Nanobody designs against an Ancylobacter excisionase family DNA binding protein

The starting design was a 122-residue nanobody (VHH), modelled with its CDR2, CDR3 and framework against an excisionase family DNA binding protein from Ancylobacter. All structures and binding effects here came from computation, and none was measured.

Target: MPIVHSATKAQAEDLRKEVFTLRQLHHVFAIPPSSAYRYMAEGRLQSIKIGGRRLVRRADVETFLAVQAGEDRR

Starting design: QVQLAESGGGLVQAGGSLRLSCAASGRTSSIVTMGWFRQAPGKERDFVAGIPWDGGDTYYADSVKGRFTITRDNYKNTLYLQMDSLKPEDTAVYYCKGVLRLGGGYRYENVWGQGTLVTVSS

A model of the two together, with the target as the first chain:
Amino acid sequence: MPIVHSATKAQAEDLRKEVFTLRQLHHVFAIPPSSAYRYMAEGRLQSIKIGGRRLVRRADVETFLAVQAGEDRR
Amino acid sequence: QVQLAESGGGLVQAGGSLRLSCAASGRTSSIVTMGWFRQAPGKERDFVAGIPWDGGDTYYADSVKGRFTITRDNYKNTLYLQMDSLKPEDTAVYYCKGVLRLGGGYRYENVWGQGTLVTVSS
């Protein structure tokens, strides 16, 4: 069997691909940038700023979508 | 552990101006976004204007663009709403909202002020 890295802090850090640009938010979730900015200003969609770039974490967009759709199961 | 207090509401004639203030106190370093909402009698609370803590772009509801200006004073931890060219349709209770980042940056909480009444007479 090949050597398999155990789940490590390095693997946890690779989860950075769990963030989206506004373009990716539009492509993946069908949320246009103009709408995303409005939702962020309203405090409904949370974002972070890294190196001058506005990004949205997967957890934050999923929370937004669950509330919007009324599908919240906890 | 953040408290918001609005002030500056009152009665004004159509075409007039008012400036609302929202003073934030407590653990204000947790604030990541602030904004103004309003609720007219019998209606749901509507977004008016918002501003990100990091100094990004301000946003306005279409109904207030060009008439209202949101600003902040980070030294005083105070959010302002300058309301010009007021119309009777602007009559509402205005609420300040803050969004707090908690739990090492992974949880968010909304905090609201008590509201300040703005009445615009025709």
């Amino acid at each position: 069997m090949p050597i398999v890295h155990s789940a490590t802090k390095a693997q946890a850090e690779d989860l950075r691909k769990e963030v989206f640009t506004l373009r990716q938010l539009h492509h993946v979730f069908a949320i246009p940038p103009s709408s995303a900015y409005r939702y962020m200003a309203e405090g409904r969609l949370q974002s972070i700023k890294i190196g001058g770039r506005r990004l949205v974490r997967r957890a934050d967009v999923e929370t937004f979508l669950a509330v919007q759709a009324g599908e919240d199961r906890r | 552990q953040v408290q918001l207090a609005e002030s500056g509401g009152g009665l004004v004639q159509a075409g007039g101006s008012l400036r609302l203030s929202c003073a934030a106190s407590g653990r204000t370093s947790s604030i990541v976004t602030m904004g103004w909402f309003r609720q007219a009698p019998g209606k749901e609370r509507d977004f008016v204007a918002g501003i990100p803590w990091d100094g990004g772009d301000t946003y306005y509801a279409d109904s207030v663009k060009g008439r209202f200006t949101i600003t902040r004073d980070n030294y005083k931890n105070t959010l302002y709403l300058q309301m010009d060219s007021l119309k009777p349709e602007d009559t509402a209770v205005y609420y300040c909202k803050g969004v707090l980042r908690l739990g090492g940056g992974y949880r968010y909480e909304n905090v609201w002020g008590q509201g300040t009444l703005v009445t615009v007479s025709s």

Residues are numbered sequentially along each chain, not by an antibody scheme, and every swap was in the binder. The binder's framework Phe37 and Phe47 and its CDR2 Tyr59 covered a target helix at Ala41 and Glu42. Its CDR2 Asp54 formed a salt bridge with target Arg54, while CDR3 reached target Glu42, Gln46, Arg57 and Asp60.

The first trial was P52I+Y59D, both in CDR2, where Pro52 grazed target Arg54 and Tyr59 rested on target Ala41. Predicted binding was weaker than for the starting design, which was kept. The variant could not be placed reliably, and the loss could not be assigned to either swap.

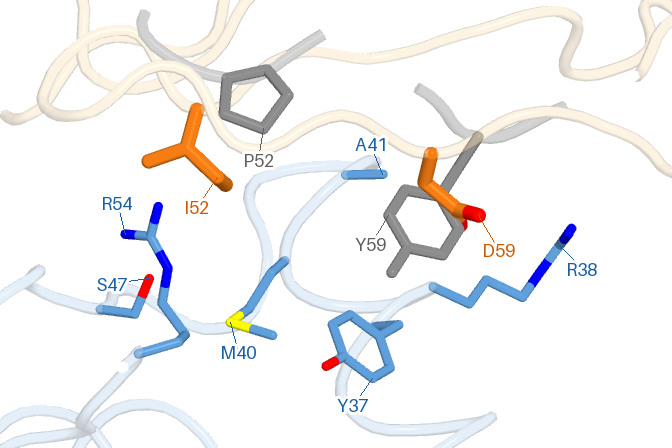
P52I+Y59D near target Tyr37, Arg38, Met40, Ala41 and Arg54, with old side chains gray, new ones orange and target residues blue. The close-ups each come from a single predicted structure, whose polar contacts are dashed; the text follows the consensus of the predictions, so the two can differ.

Trial 2 combined P52I with D57E, at a CDR2 aspartate that had no lasting target contact. The model expected improved binding, and this became the best design so far. Ile52 lay against target Tyr37 and Met40, and Glu57 met target Tyr37 and formed a salt bridge with target Arg54. Binder Thr33 also gained contact with target Ala41, and binder Arg101 a hydrogen bond to the backbone of target Ser47. Added hydrophobic contact and a longer acid probably suited this patch, though their shares were not separated.

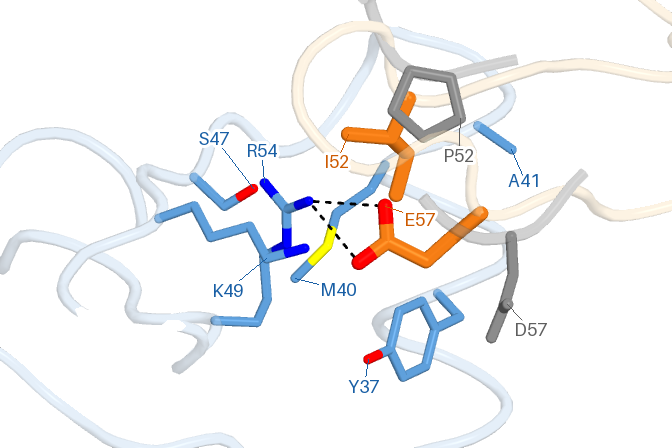
P52I+D57E near target Tyr37, Met40 and Arg54.

Trial 3 was V32Q+R101G. Val32 in CDR1 brushed target Gln46, and Arg101 in CDR3 bonded to the backbone of target Ser47 while sitting near the like charge of target Arg57. Against the best design so far, the predicted outcome was a loss. Gln32 only skimmed target Gln46 and Ser47, Gly101 made no lasting contact, and binder Tyr108 lost its hydrogen bond to target Arg57. The lost bonds may have outweighed any relief from repulsion.

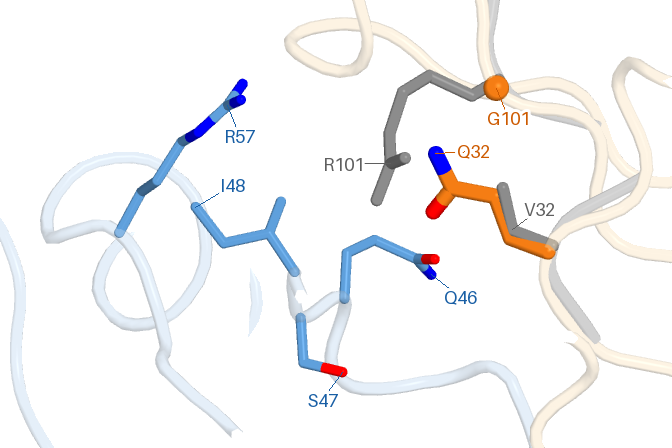
V32Q+R101G near target Gln46, Ser47 and Arg57.

Trial 4, T33G, removed the CDR1 side chain resting on target Ala41. The predicted effect was much weaker binding. No dependable pose emerged. Glycine may have left a gap against the helix or made the loop too flexible.

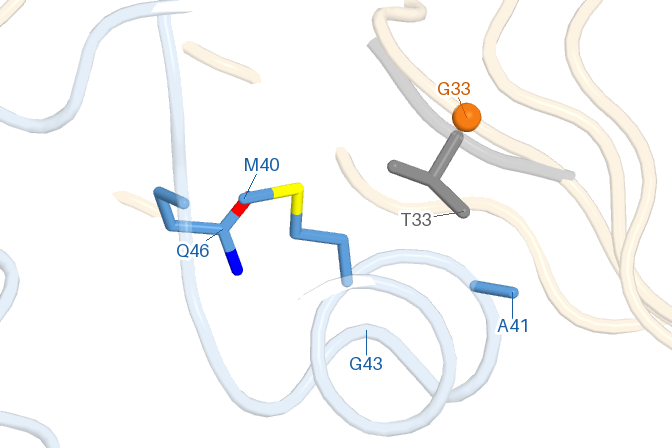
T33G laid onto the earlier design's pose, near target Met40, Ala41 and Gly43.

Trial 5, Y106D, replaced a CDR3 ring lying against target Arg57 and Ala59. The variant was predicted to lower affinity sharply, and its placement was uncertain. Although aspartate complements arginine in charge, the broad aromatic surface apparently mattered more here.

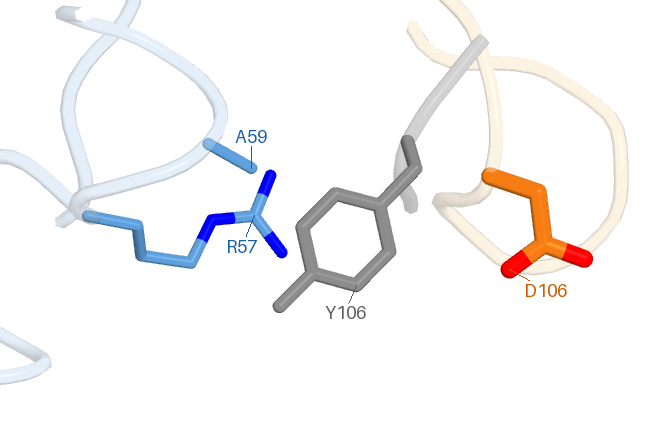
Y106D laid onto the earlier design's pose, near target Arg57 and Ala59.

Trial 6 was E57I+G105R. Binder Glu57 contacted target Tyr37 and Arg54, and the backbone of Gly105 in CDR3 hydrogen-bonded to target Arg57. Modelled binding was far weaker than that of the best design so far, with no reliable pose. Losing the salt bridge or bringing a bulky positive group toward target Arg57 could each have been responsible.

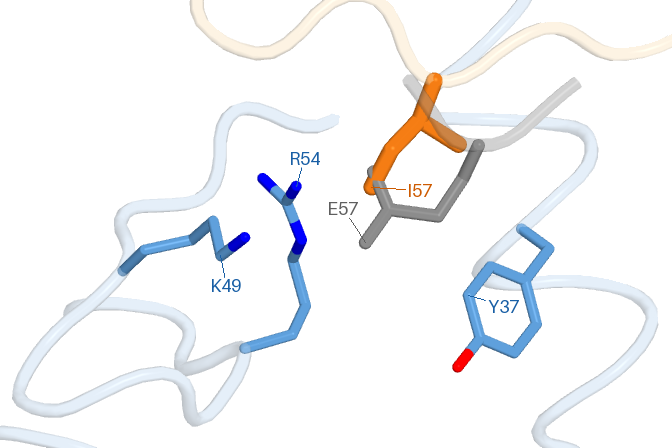
E57I near target Tyr37, Lys49 and Arg54.

Trial 7, D54N, changed the binder aspartate paired with target Arg54. The model expected greatly diminished binding and could not settle on a pose. Asparagine is nearly the same shape but neutral, which suggested that the negative charge was important.

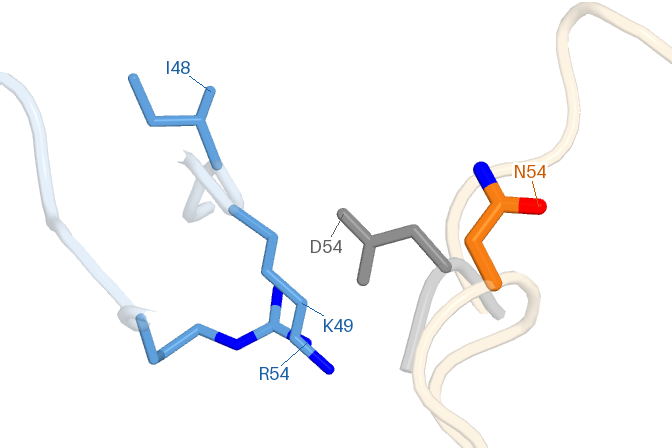
D54N laid onto the earlier design's pose, near target Ile48, Lys49 and Arg54.

Trial 8, Y59L+Y106D, replaced the tyrosine covering target Arg38 and Ala41 and the one against target Arg57 and Ala59. The predicted outcome was a large loss. Leu59 kept its predecessor's contacts and added target Tyr37, but Asp106 scarcely reached target Arg57. Y106D had done similar damage alone, so little could be inferred about the leucine.

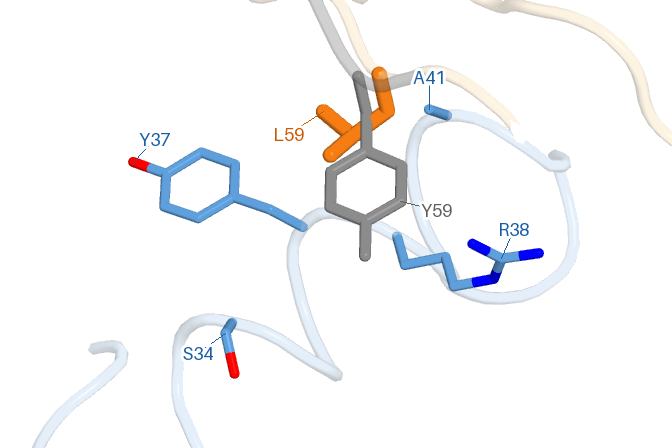
Y59L near target Tyr37, Arg38 and Ala41.

Trial 9, V32T, changed the CDR1 valine that brushed target Gln46. The predicted effect was stronger binding, and the swap was carried forward. Thr32 hydrogen-bonded to target Gln46. Threonine keeps valine's size and branching while adding a hydroxyl, so it probably gained the bond without disturbing the fit.

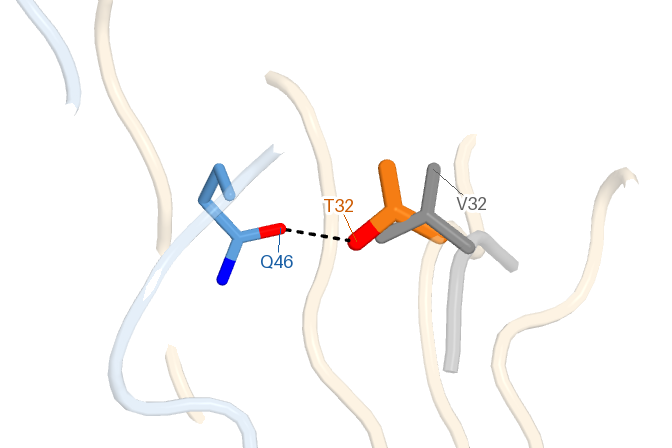
V32T beside target Gln46.

Trial 10 was K97L+G105D in CDR3. Lys97 hydrogen-bonded to the backbone of target Glu42, and the Gly105 backbone to target Arg57. The pair was predicted to lower affinity severely and gave no trustworthy pose. Leucine cannot replace lysine's side-chain bond, and aspartate may have distorted the loop, but neither was tested alone.

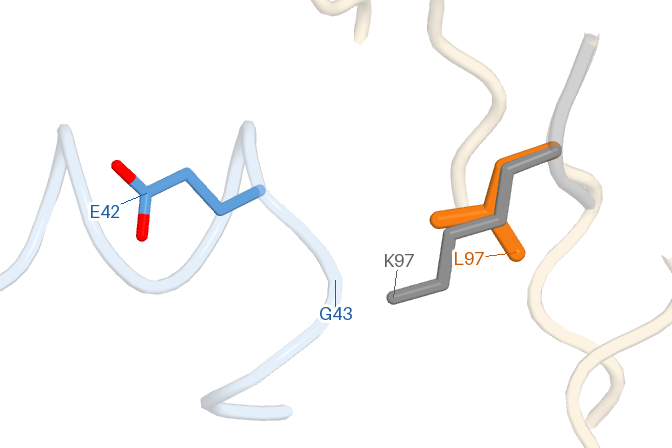
K97L laid onto the earlier design's pose, near target Glu42 and Gly43.

Trial 11 was Y59D alone, at the tyrosine covering target Arg38 and Ala41. Computed binding was far weaker than that of the best design so far. Asp59 touched target Arg38 without forming a salt bridge and no longer reached target Ala41, and binder Phe37 lost contact with target Glu42. The ring's coverage seemed to have been given up with nothing in return.

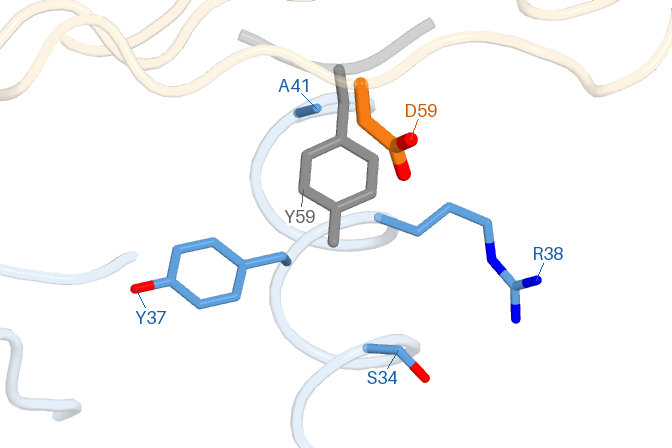
Y59D near target Tyr37, Arg38 and Ala41.

Trial 12 was I52L+D54G in CDR2. Ile52 lay against target Met40, while Asp54 paired with target Arg54 and bonded to the backbone of target Lys49. The model expected much diminished binding. Leu52 reached target Tyr37, Met40 and Arg54, but Gly54 only grazed its former partners. Loss of the acid was the likelier cause, in line with D54N.

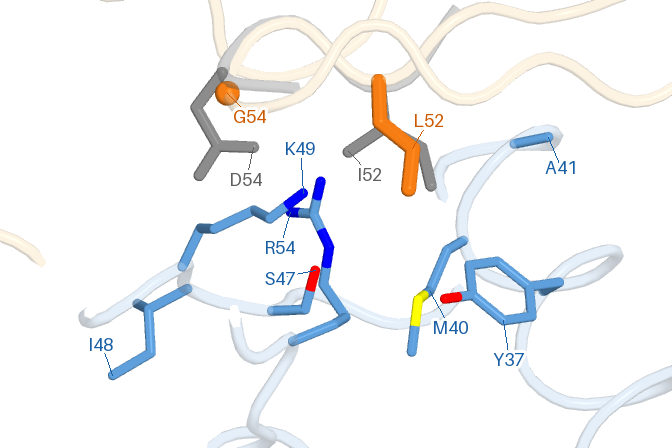
I52L+D54G near target Tyr37, Met40, Lys49 and Arg54.

Trial 13 was S29F+Y59D. Ser29 in CDR1 had no lasting target contact, and Tyr59 still covered target Arg38 and Ala41. The predicted outcome was a gain, and both swaps entered the best design so far. This time Asp59 formed a salt bridge with target Arg38, which also gained contact with binder Phe47 and a hydrogen bond from the backbone of binder Tyr60. Binder Arg101 and Gly105 lost their hydrogen bonds to the target. Only S29F distinguished this variant from trial 11, yet Phe29 made no lasting target contact either. It may have shifted the loop or the pose, but the contacts did not show how.

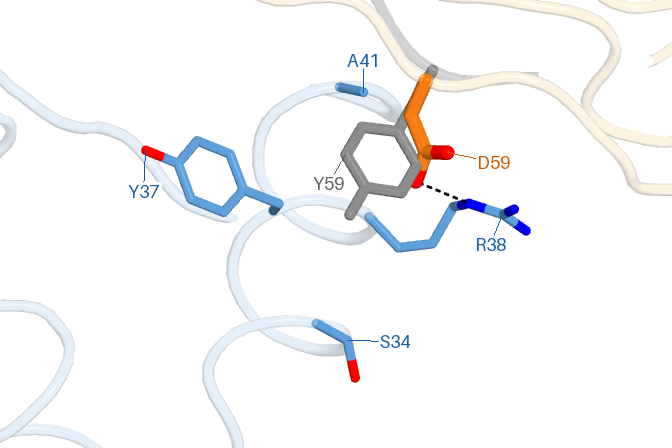
Y59D near target Ser34, Tyr37, Arg38 and Ala41.

Trial 14 was G50P+Y106R. Gly50 in CDR2 lightly touched target Ala41, and Tyr106 lay against target Arg57. The predicted effect was far weaker binding, and no convincing pose was found. Proline may have strained the backbone, and arginine may have repelled target Arg57.

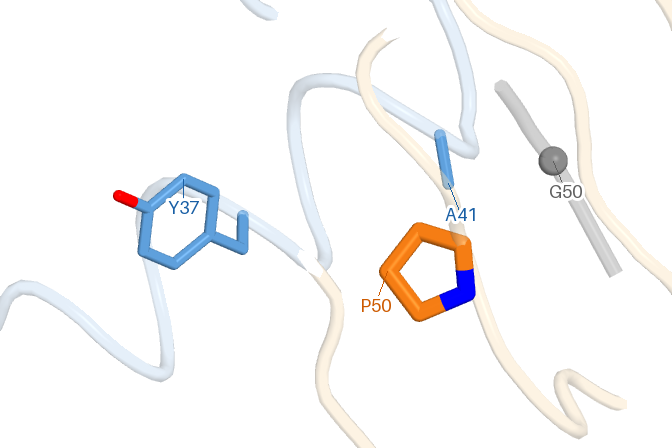
G50P near target Tyr37 and Ala41.

Trial 15, E57L, replaced the glutamate contacting target Tyr37 and Arg54. The variant was predicted to lower affinity greatly and could not be placed with confidence. Leucine offers hydrophobic surface but no charge, so the missing salt bridge was a plausible cause.

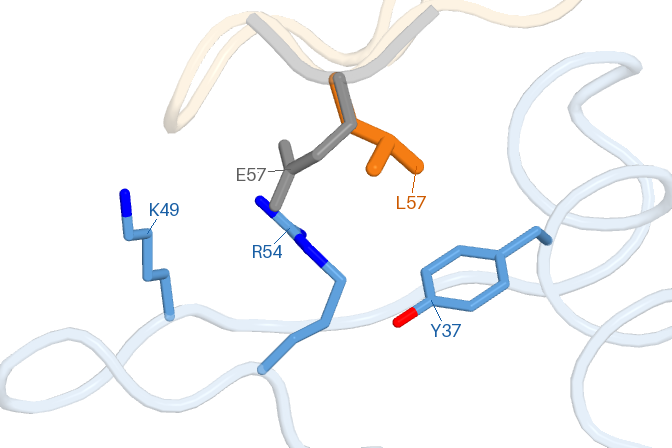
E57L near target Tyr37, Lys49 and Arg54.

Trial 16, E57D+L100E, shortened that same glutamate and replaced a CDR3 leucine with no lasting target contact. Modelled binding was far weaker than that of the best design so far. Asp57 kept both the contact with target Tyr37 and the salt bridge to target Arg54, while Glu100 stayed clear of the target. Binder Ile52 and Asp54 even added contacts with target Arg54. The contacts did not account for the loss, and either swap could have caused it.

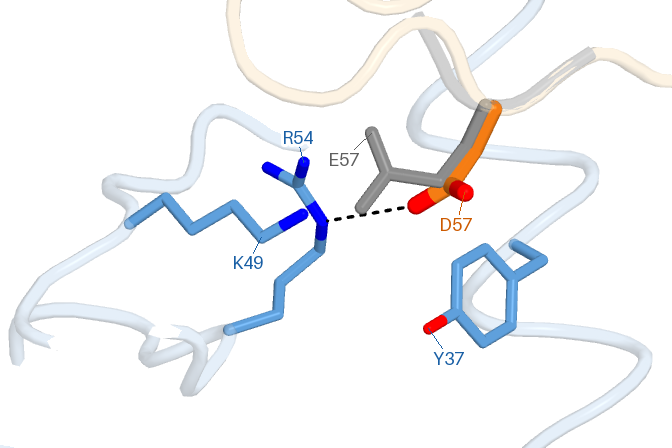
E57D near target Tyr37, Lys49 and Arg54.

The overall best came from trial 13 and carried S29F+V32T+P52I+D57E+Y59D. It was predicted to bind far better than the starting design, with moderate confidence in the modelled interface.

Final design: QVQLAESGGGLVQAGGSLRLSCAASGRTFSITTMGWFRQAPGKERDFVAGIIWDGGETDYADSVKGRFTITRDNYKNTLYLQMDSLKPEDTAVYYCKGVLRLGGGYRYENVWGQGTLVTVSS

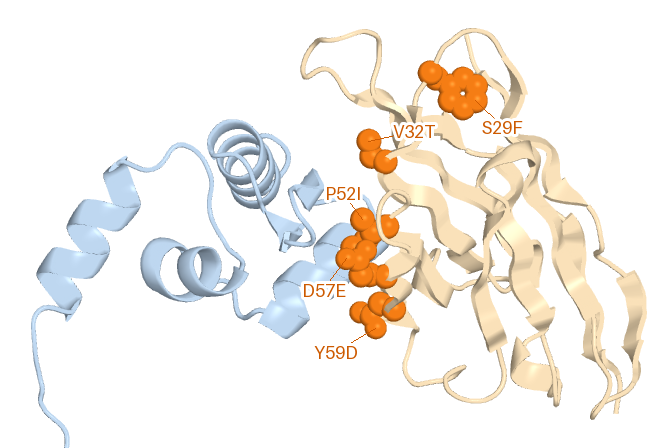
The final complex, with the target pale blue, the binder pale orange and side chains that differ from the start as orange spheres.

The predictions favored a binder that met this target's arginines with acids in CDR2 and aromatics in CDR3. Target Arg54 was best served by binder Asp54 and Glu57, and neutralizing either alone was very costly. Target Arg57 suited the ring of binder Tyr106, with binder Tyr108 bonding to it and to target Asp60. At target Arg38, binder Asp59 was favored only alongside Phe29, and the tyrosine did better without that partner.

Along the target helix, the preferred designs had hydrophobic Ile52 against target Tyr37 and Met40, and Thr33, Phe37 and Phe47 covering target Ala41 and Glu42. Target Gln46 suited a small hydroxyl side chain at binder position 32. The predictions argued against glycine at binder position 33 and charged replacements for binder Tyr106. Changes to binder Gly50, Lys97, Leu100, Arg101 and Gly105 also appeared only in weaker predicted binders, but always in pairs, so the case for keeping those residues was less certain.